# Nanobody substitutions against Dendroctonus ponderosae dynein light chain

Target, dynein light chain: MESEKPFNPEKVDKILEEVMQEVMENLQYDPEKCAATAKYASTQIRSKVKQLEFDRYKVVCIVTIGEKNSQDVYATCRFLWDPEKDRYSFYSLENTHVYAIALCFGLYYE

Starting nanobody binder, numbered sequentially along the chain: QVQLVESGGGLVQPGRSLRLSCAASGYTIKNFLKAWYRQAPGKQRELVASIIILDTTDYADSVKGRFTISRDNGKNTVYLQMNSLKPEDTAVYYCNVQGDRYWGQGTQVTVSS

Nothing was assayed, so every structure and every effect on binding is a model's prediction.

## T56->G

Given T56->G in CDR2, the mutant was expected to bind far less well than the running best, then the starting design. Binder T56 had rested against target Y74, whereas the glycine mutant could not be placed reliably on the target. Losing the branched side chain may have left the loop too flexible.

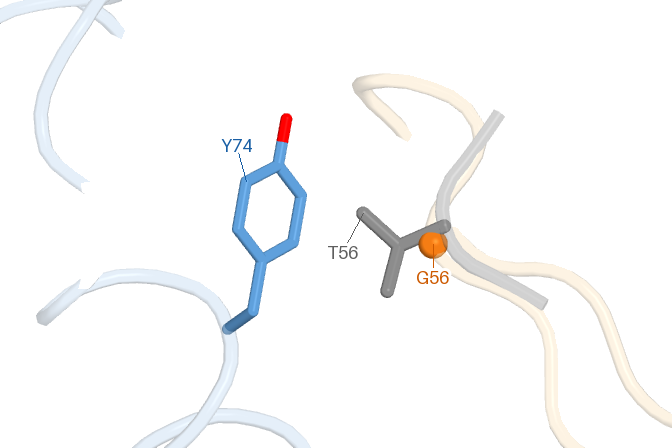
T56->G, overlaid on the earlier design's pose, with the old side chain in gray, the new residue in orange and target Y74 in blue. Here and below, any dashes link polar atoms that lie close in one sampled model; the text follows the consensus of the predictions, so the two can differ.

## T56->I

In the model, the T56->I mutant looked like a better binder than the running best, and it was carried forward. Isoleucine only grazed target V73 and Y74, where threonine had packed against Y74, but binder L33 gained contact with target W81. Keeping threonine's branching in a nonpolar side chain may have helped the binder settle against this surface.

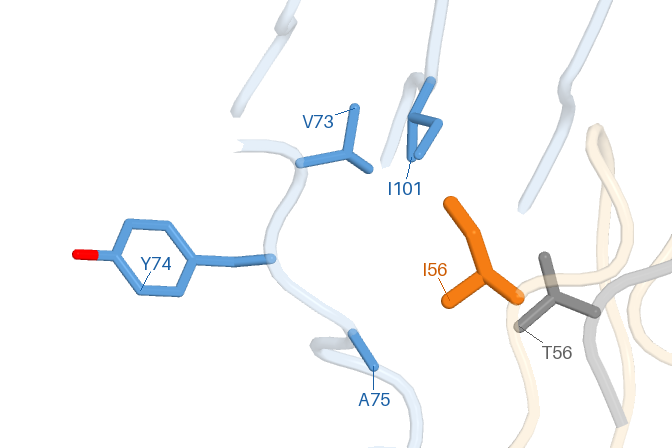
T56->I beside target V73, Y74, A75 and I101.

## L54->E

L54->E in CDR2 left the nanobody about as good a predicted binder and was not kept. Leucine had lain against target K68 and Y99, while glutamate found no lasting partner. Binder I53 shifted from target S92, L93 and I101 to Y99, and binder I52 and I56 gained contacts, perhaps offsetting the loss.

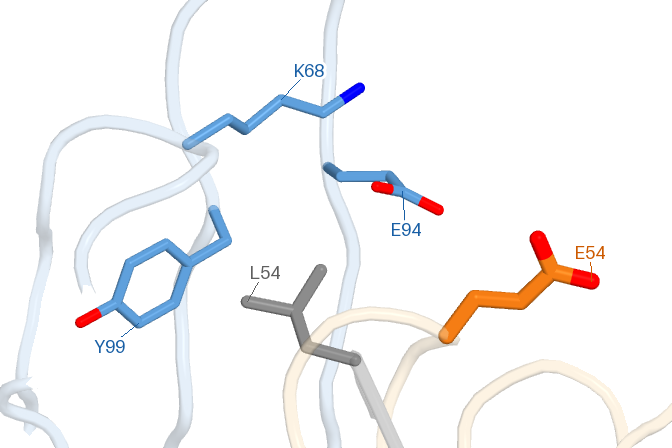
L54->E near target K68, E94 and Y99.

## L33->N

With L33->N in CDR1, the modelled grip on the target loosened. Leucine had touched target L80, W81 and F90, but asparagine reached only F90, and binder I52 lost its own contact with that ring. A polar amide probably suited this hydrophobic patch poorly.

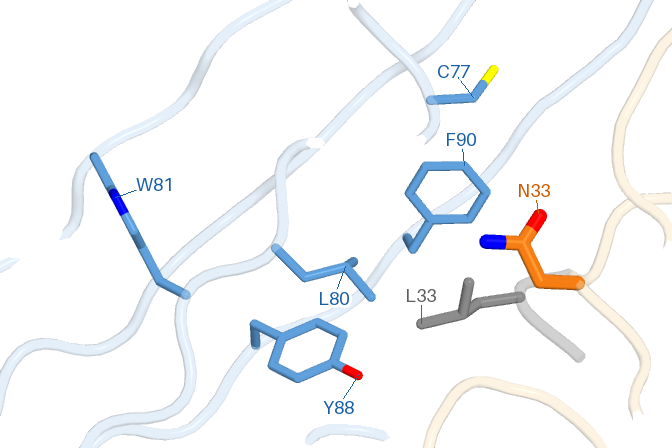
L33->N among target C77, L80, W81, Y88 and F90.

## F32->I

Next to the running best, the F32->I mutant was predicted to bind far worse. This CDR1 phenylalanine had leaned on target Y91, and with isoleucine the model found no dependable binding arrangement. A shorter side chain that branches near the backbone may have fitted poorly beside the tyrosine.

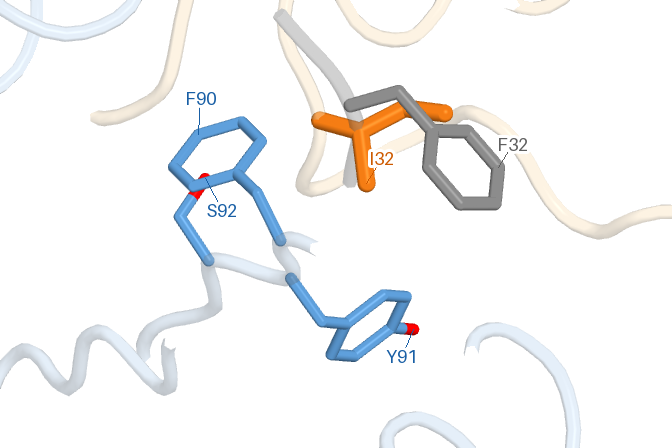
F32->I beside target F90, Y91 and S92.

## Y59->Q

Given Y59->Q in CDR2, the mutant was expected to roughly equal the running best in binding. Neither residue engaged the target consistently, which probably explained the indifference. Tyrosine was retained.

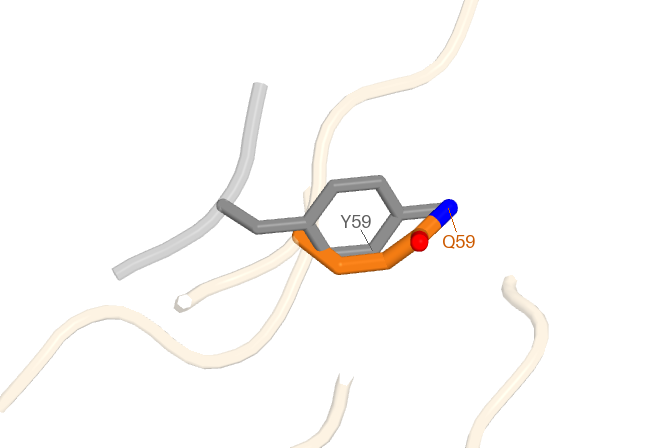
Y59->Q, with no target residue close enough to be drawn.

## F32->R

The F32->R mutant looked like a better binder in the prediction and became the running best, with T56->I still in place. Arginine preserved the packing against target Y91, added salt bridges to target D13 and E17, and hydrogen-bonded to the backbone of target F90. Its long stem apparently stood in for the ring while its positive tip reached the acidic helix.

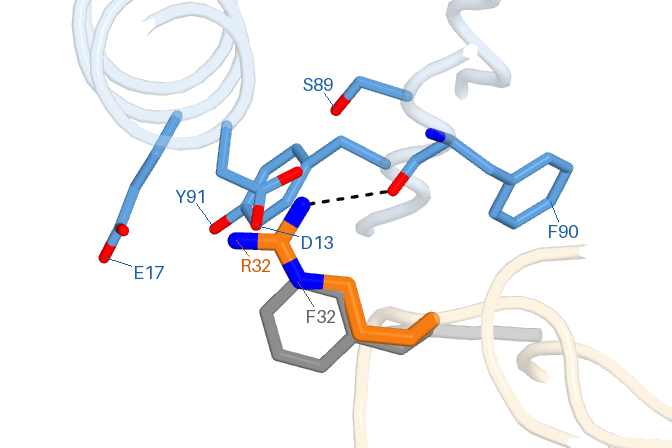
F32->R with target D13, E17, F90 and Y91.

## L54->F

L54->F left the nanobody a weaker predicted binder. Phenylalanine met the same target residues as leucine, K68, E94 and Y99, and binder D58 gained packing against target R78. The contacts did not explain the decline.

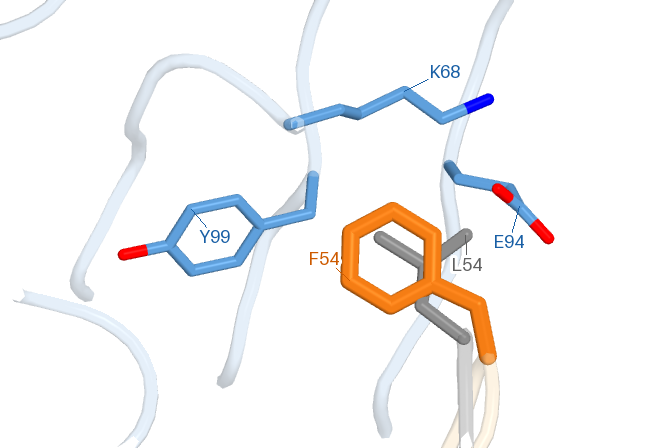
L54->F against target K68, E94 and Y99.

## G99->N

With G99->N in CDR3, the computed grip loosened. Glycine's backbone had formed a hydrogen bond with target Y88, and asparagine merely packed against that residue. Adding a side chain may have pushed the backbone out of bonding position.

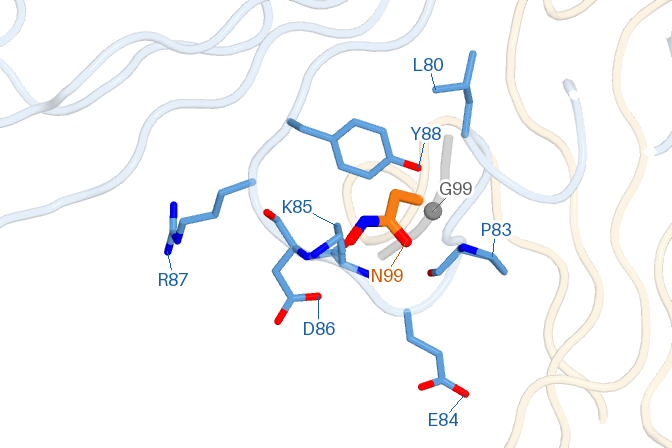
G99->N near target L80 and the stretch from P83 to Y88.

## G99->E

Next to the running best, the G99->E mutant bound far worse in the model. Packing again replaced the backbone hydrogen bond to target Y88, and binder R32 also lost its salt bridge to target E17. The longer, charged side chain seemed to disturb the interface beyond its own loop.

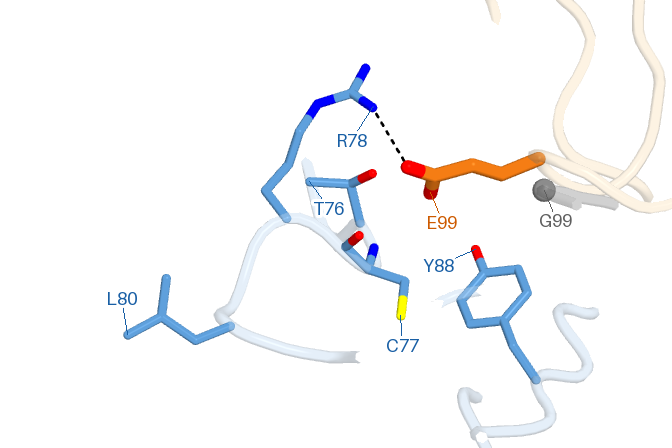
G99->E near target C77, R78, L80 and Y88.

## Q98->R

Given Q98->R in CDR3, the mutant was expected to fall far short of the running best in binding. Glutamine had hydrogen-bonded to target D13 and the backbone of target F90, while also lying against F90. Arginine yielded no trustworthy placement of the binder. Despite the nearby acid, the site probably depended on glutamine's size and bonding geometry.

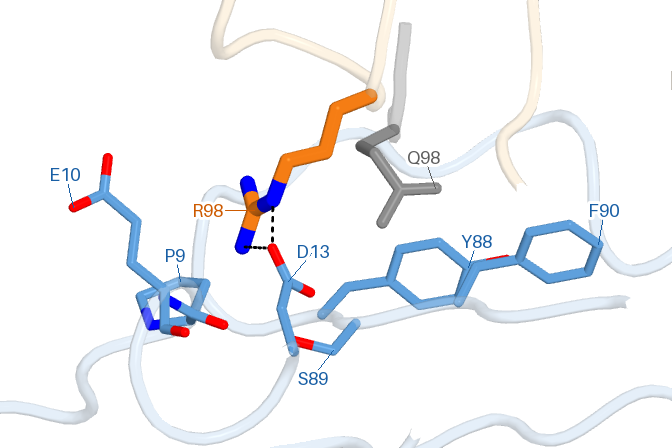
Q98->R among target P9, E10, D13, Y88 and F90.

## S50->T

As modelled, the S50->T mutant looked like neither a better nor a worse binder than the running best. Neither small side chain at this CDR2 position held a persistent contact with the target, and serine stayed.

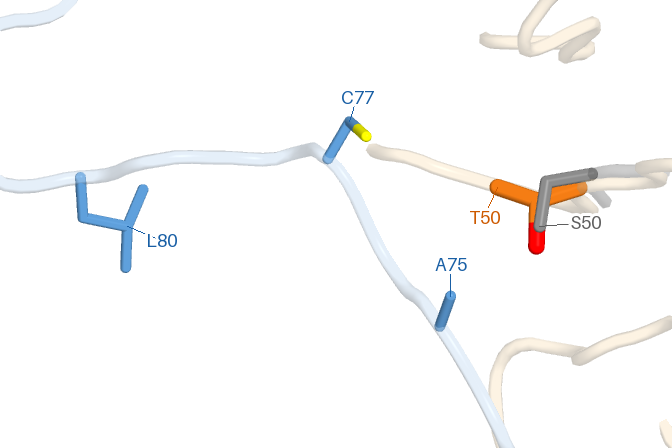
S50->T near target A75, C77 and L80.

## I52->M

I52->M in CDR2 left the nanobody a much weaker predicted binder. Both residues sat against target F90 and I101, so the contacts alone gave no explanation. Flexible methionine may have filled the space less snugly than branched isoleucine.

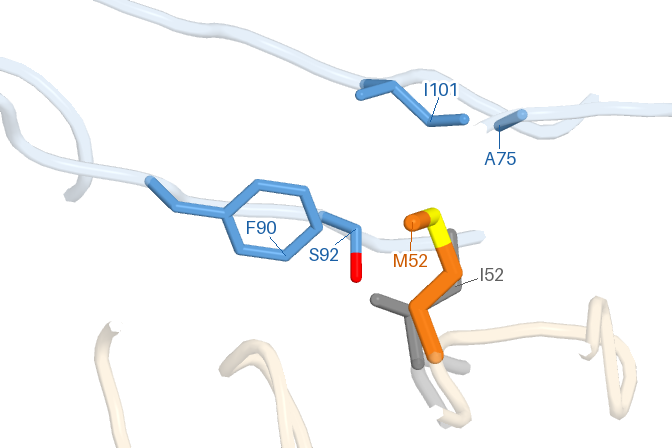
I52->M beside target A75, F90, S92 and I101.

## G99->D

The predicted grip of the G99->D mutant on the target loosened. Aspartate packed against target Y88 and hydrogen-bonded to it, but the bond made by glycine's backbone was gone. As with asparagine and glutamate, side-chain contact apparently could not replace what glycine allowed the backbone to do.

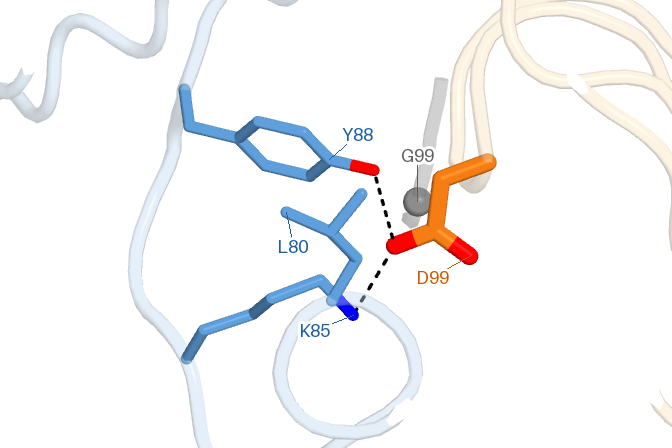
G99->D beside target L80, K85 and Y88.

## S50->Y

Next to the running best, the S50->Y mutant was computed to bind about equally well, and it was not adopted. Unlike serine, tyrosine reached target C77, L80 and W81. However, binder Y27 lost its hydrogen bond to target D13, and binder R32 lost its salt bridge and packing there. The gains and losses may have cancelled.

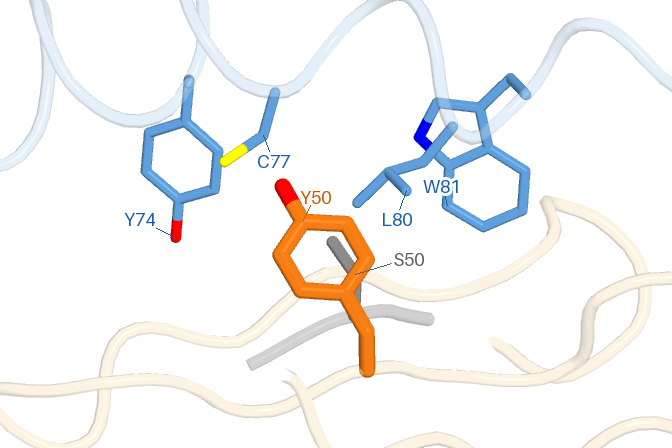
S50->Y with target Y74, C77, L80 and W81.

## I53->V

Given I53->V in CDR2, the mutant was expected to surpass the running best in binding, and the substitution joined T56->I and F32->R. Valine kept isoleucine's contacts with target S92, L93 and Y99 and added E94, while binder I52 reached target C77. The smaller side chain may have let the loop sit closer, although binder K64 also came near the similarly charged target R78.

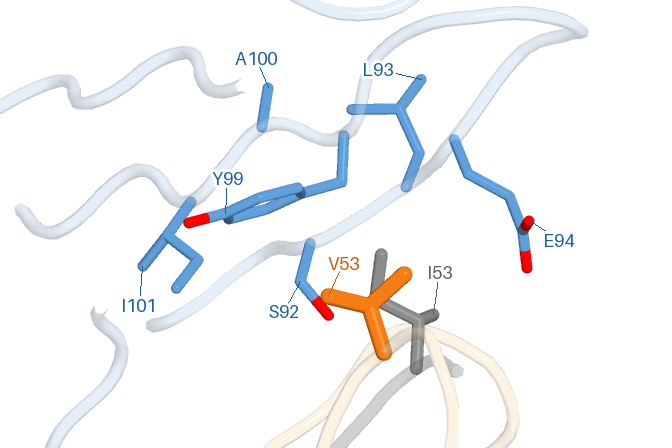
I53->V against target S92, L93, E94 and Y99.

## R101->H

With R101->H in CDR3, the mutant looked like a worse binder than the running best in the model. Histidine retained the packing against target P9 and the hydrogen bond to the backbone of target Y88, and it also touched target S89. The salt bridge to target D13, however, became a hydrogen bond. Losing the positive charge was the likely cost, though several packing contacts elsewhere went too.

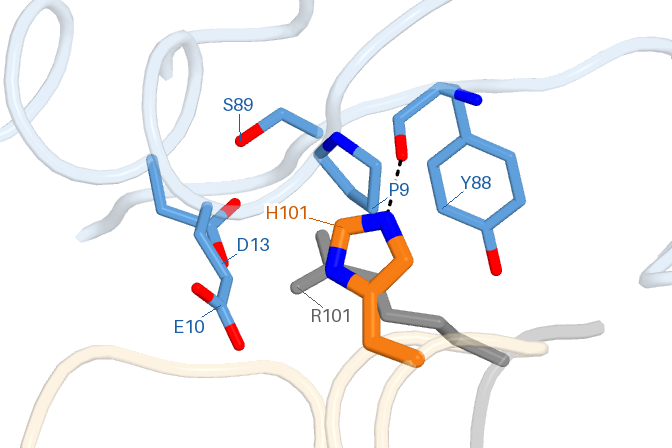
R101->H near target P9, E10, D13, Y88 and S89.

## T56->I, F32->R and I53->V together

The best design overall carried these three substitutions. It was predicted to bind far better than the starting design, with moderate confidence in the modelled interface.

Final sequence: QVQLVESGGGLVQPGRSLRLSCAASGYTIKNRLKAWYRQAPGKQRELVASIIVLDITDYADSVKGRFTISRDNGKNTVYLQMNSLKPEDTAVYYCNVQGDRYWGQGTQVTVSS

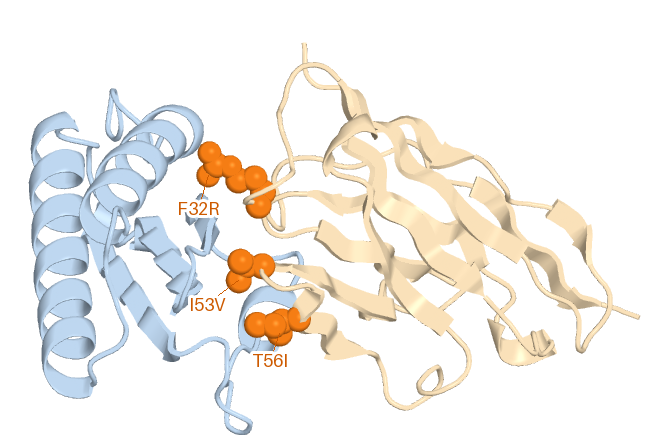
The whole final complex, with the target in pale blue, the binder in pale orange and the side chains from T56->I, F32->R and I53->V as orange spheres.

The predictions favored positive and polar side chains facing the target's acidic helix. Target D13 took salt bridges from binder R32 and R101 and hydrogen bonds from binder Y27 and Q98, while binder Y102 bonded to target E10. The bridge from binder R32 to target E17 did not persist in the final complex. Along the target strand from Y88 to S92, binder N31, R32, Q98, G99 and R101 made hydrogen bonds involving backbone atoms, and glycine at 99 outperformed every replacement tried.

On the hydrophobic surface, the predictions favored compact, branched binder residues: L33 against target L80 and F90, I52 against target C77, F90 and I101, and V53 against target L93 and Y99. Isoleucine was also preferred at binder position 56, despite having little direct contact. Binder positions 50 and 59 tolerated the substitutions tried without benefit, as did position 54 with glutamate.

The binder changes to avoid, by these predictions, were isoleucine at 32, a polar amide at 33, methionine at 52, phenylalanine at 54, glycine at 56, arginine at 98, an acidic or amide side chain at 99, and histidine in place of the charged arginine at 101.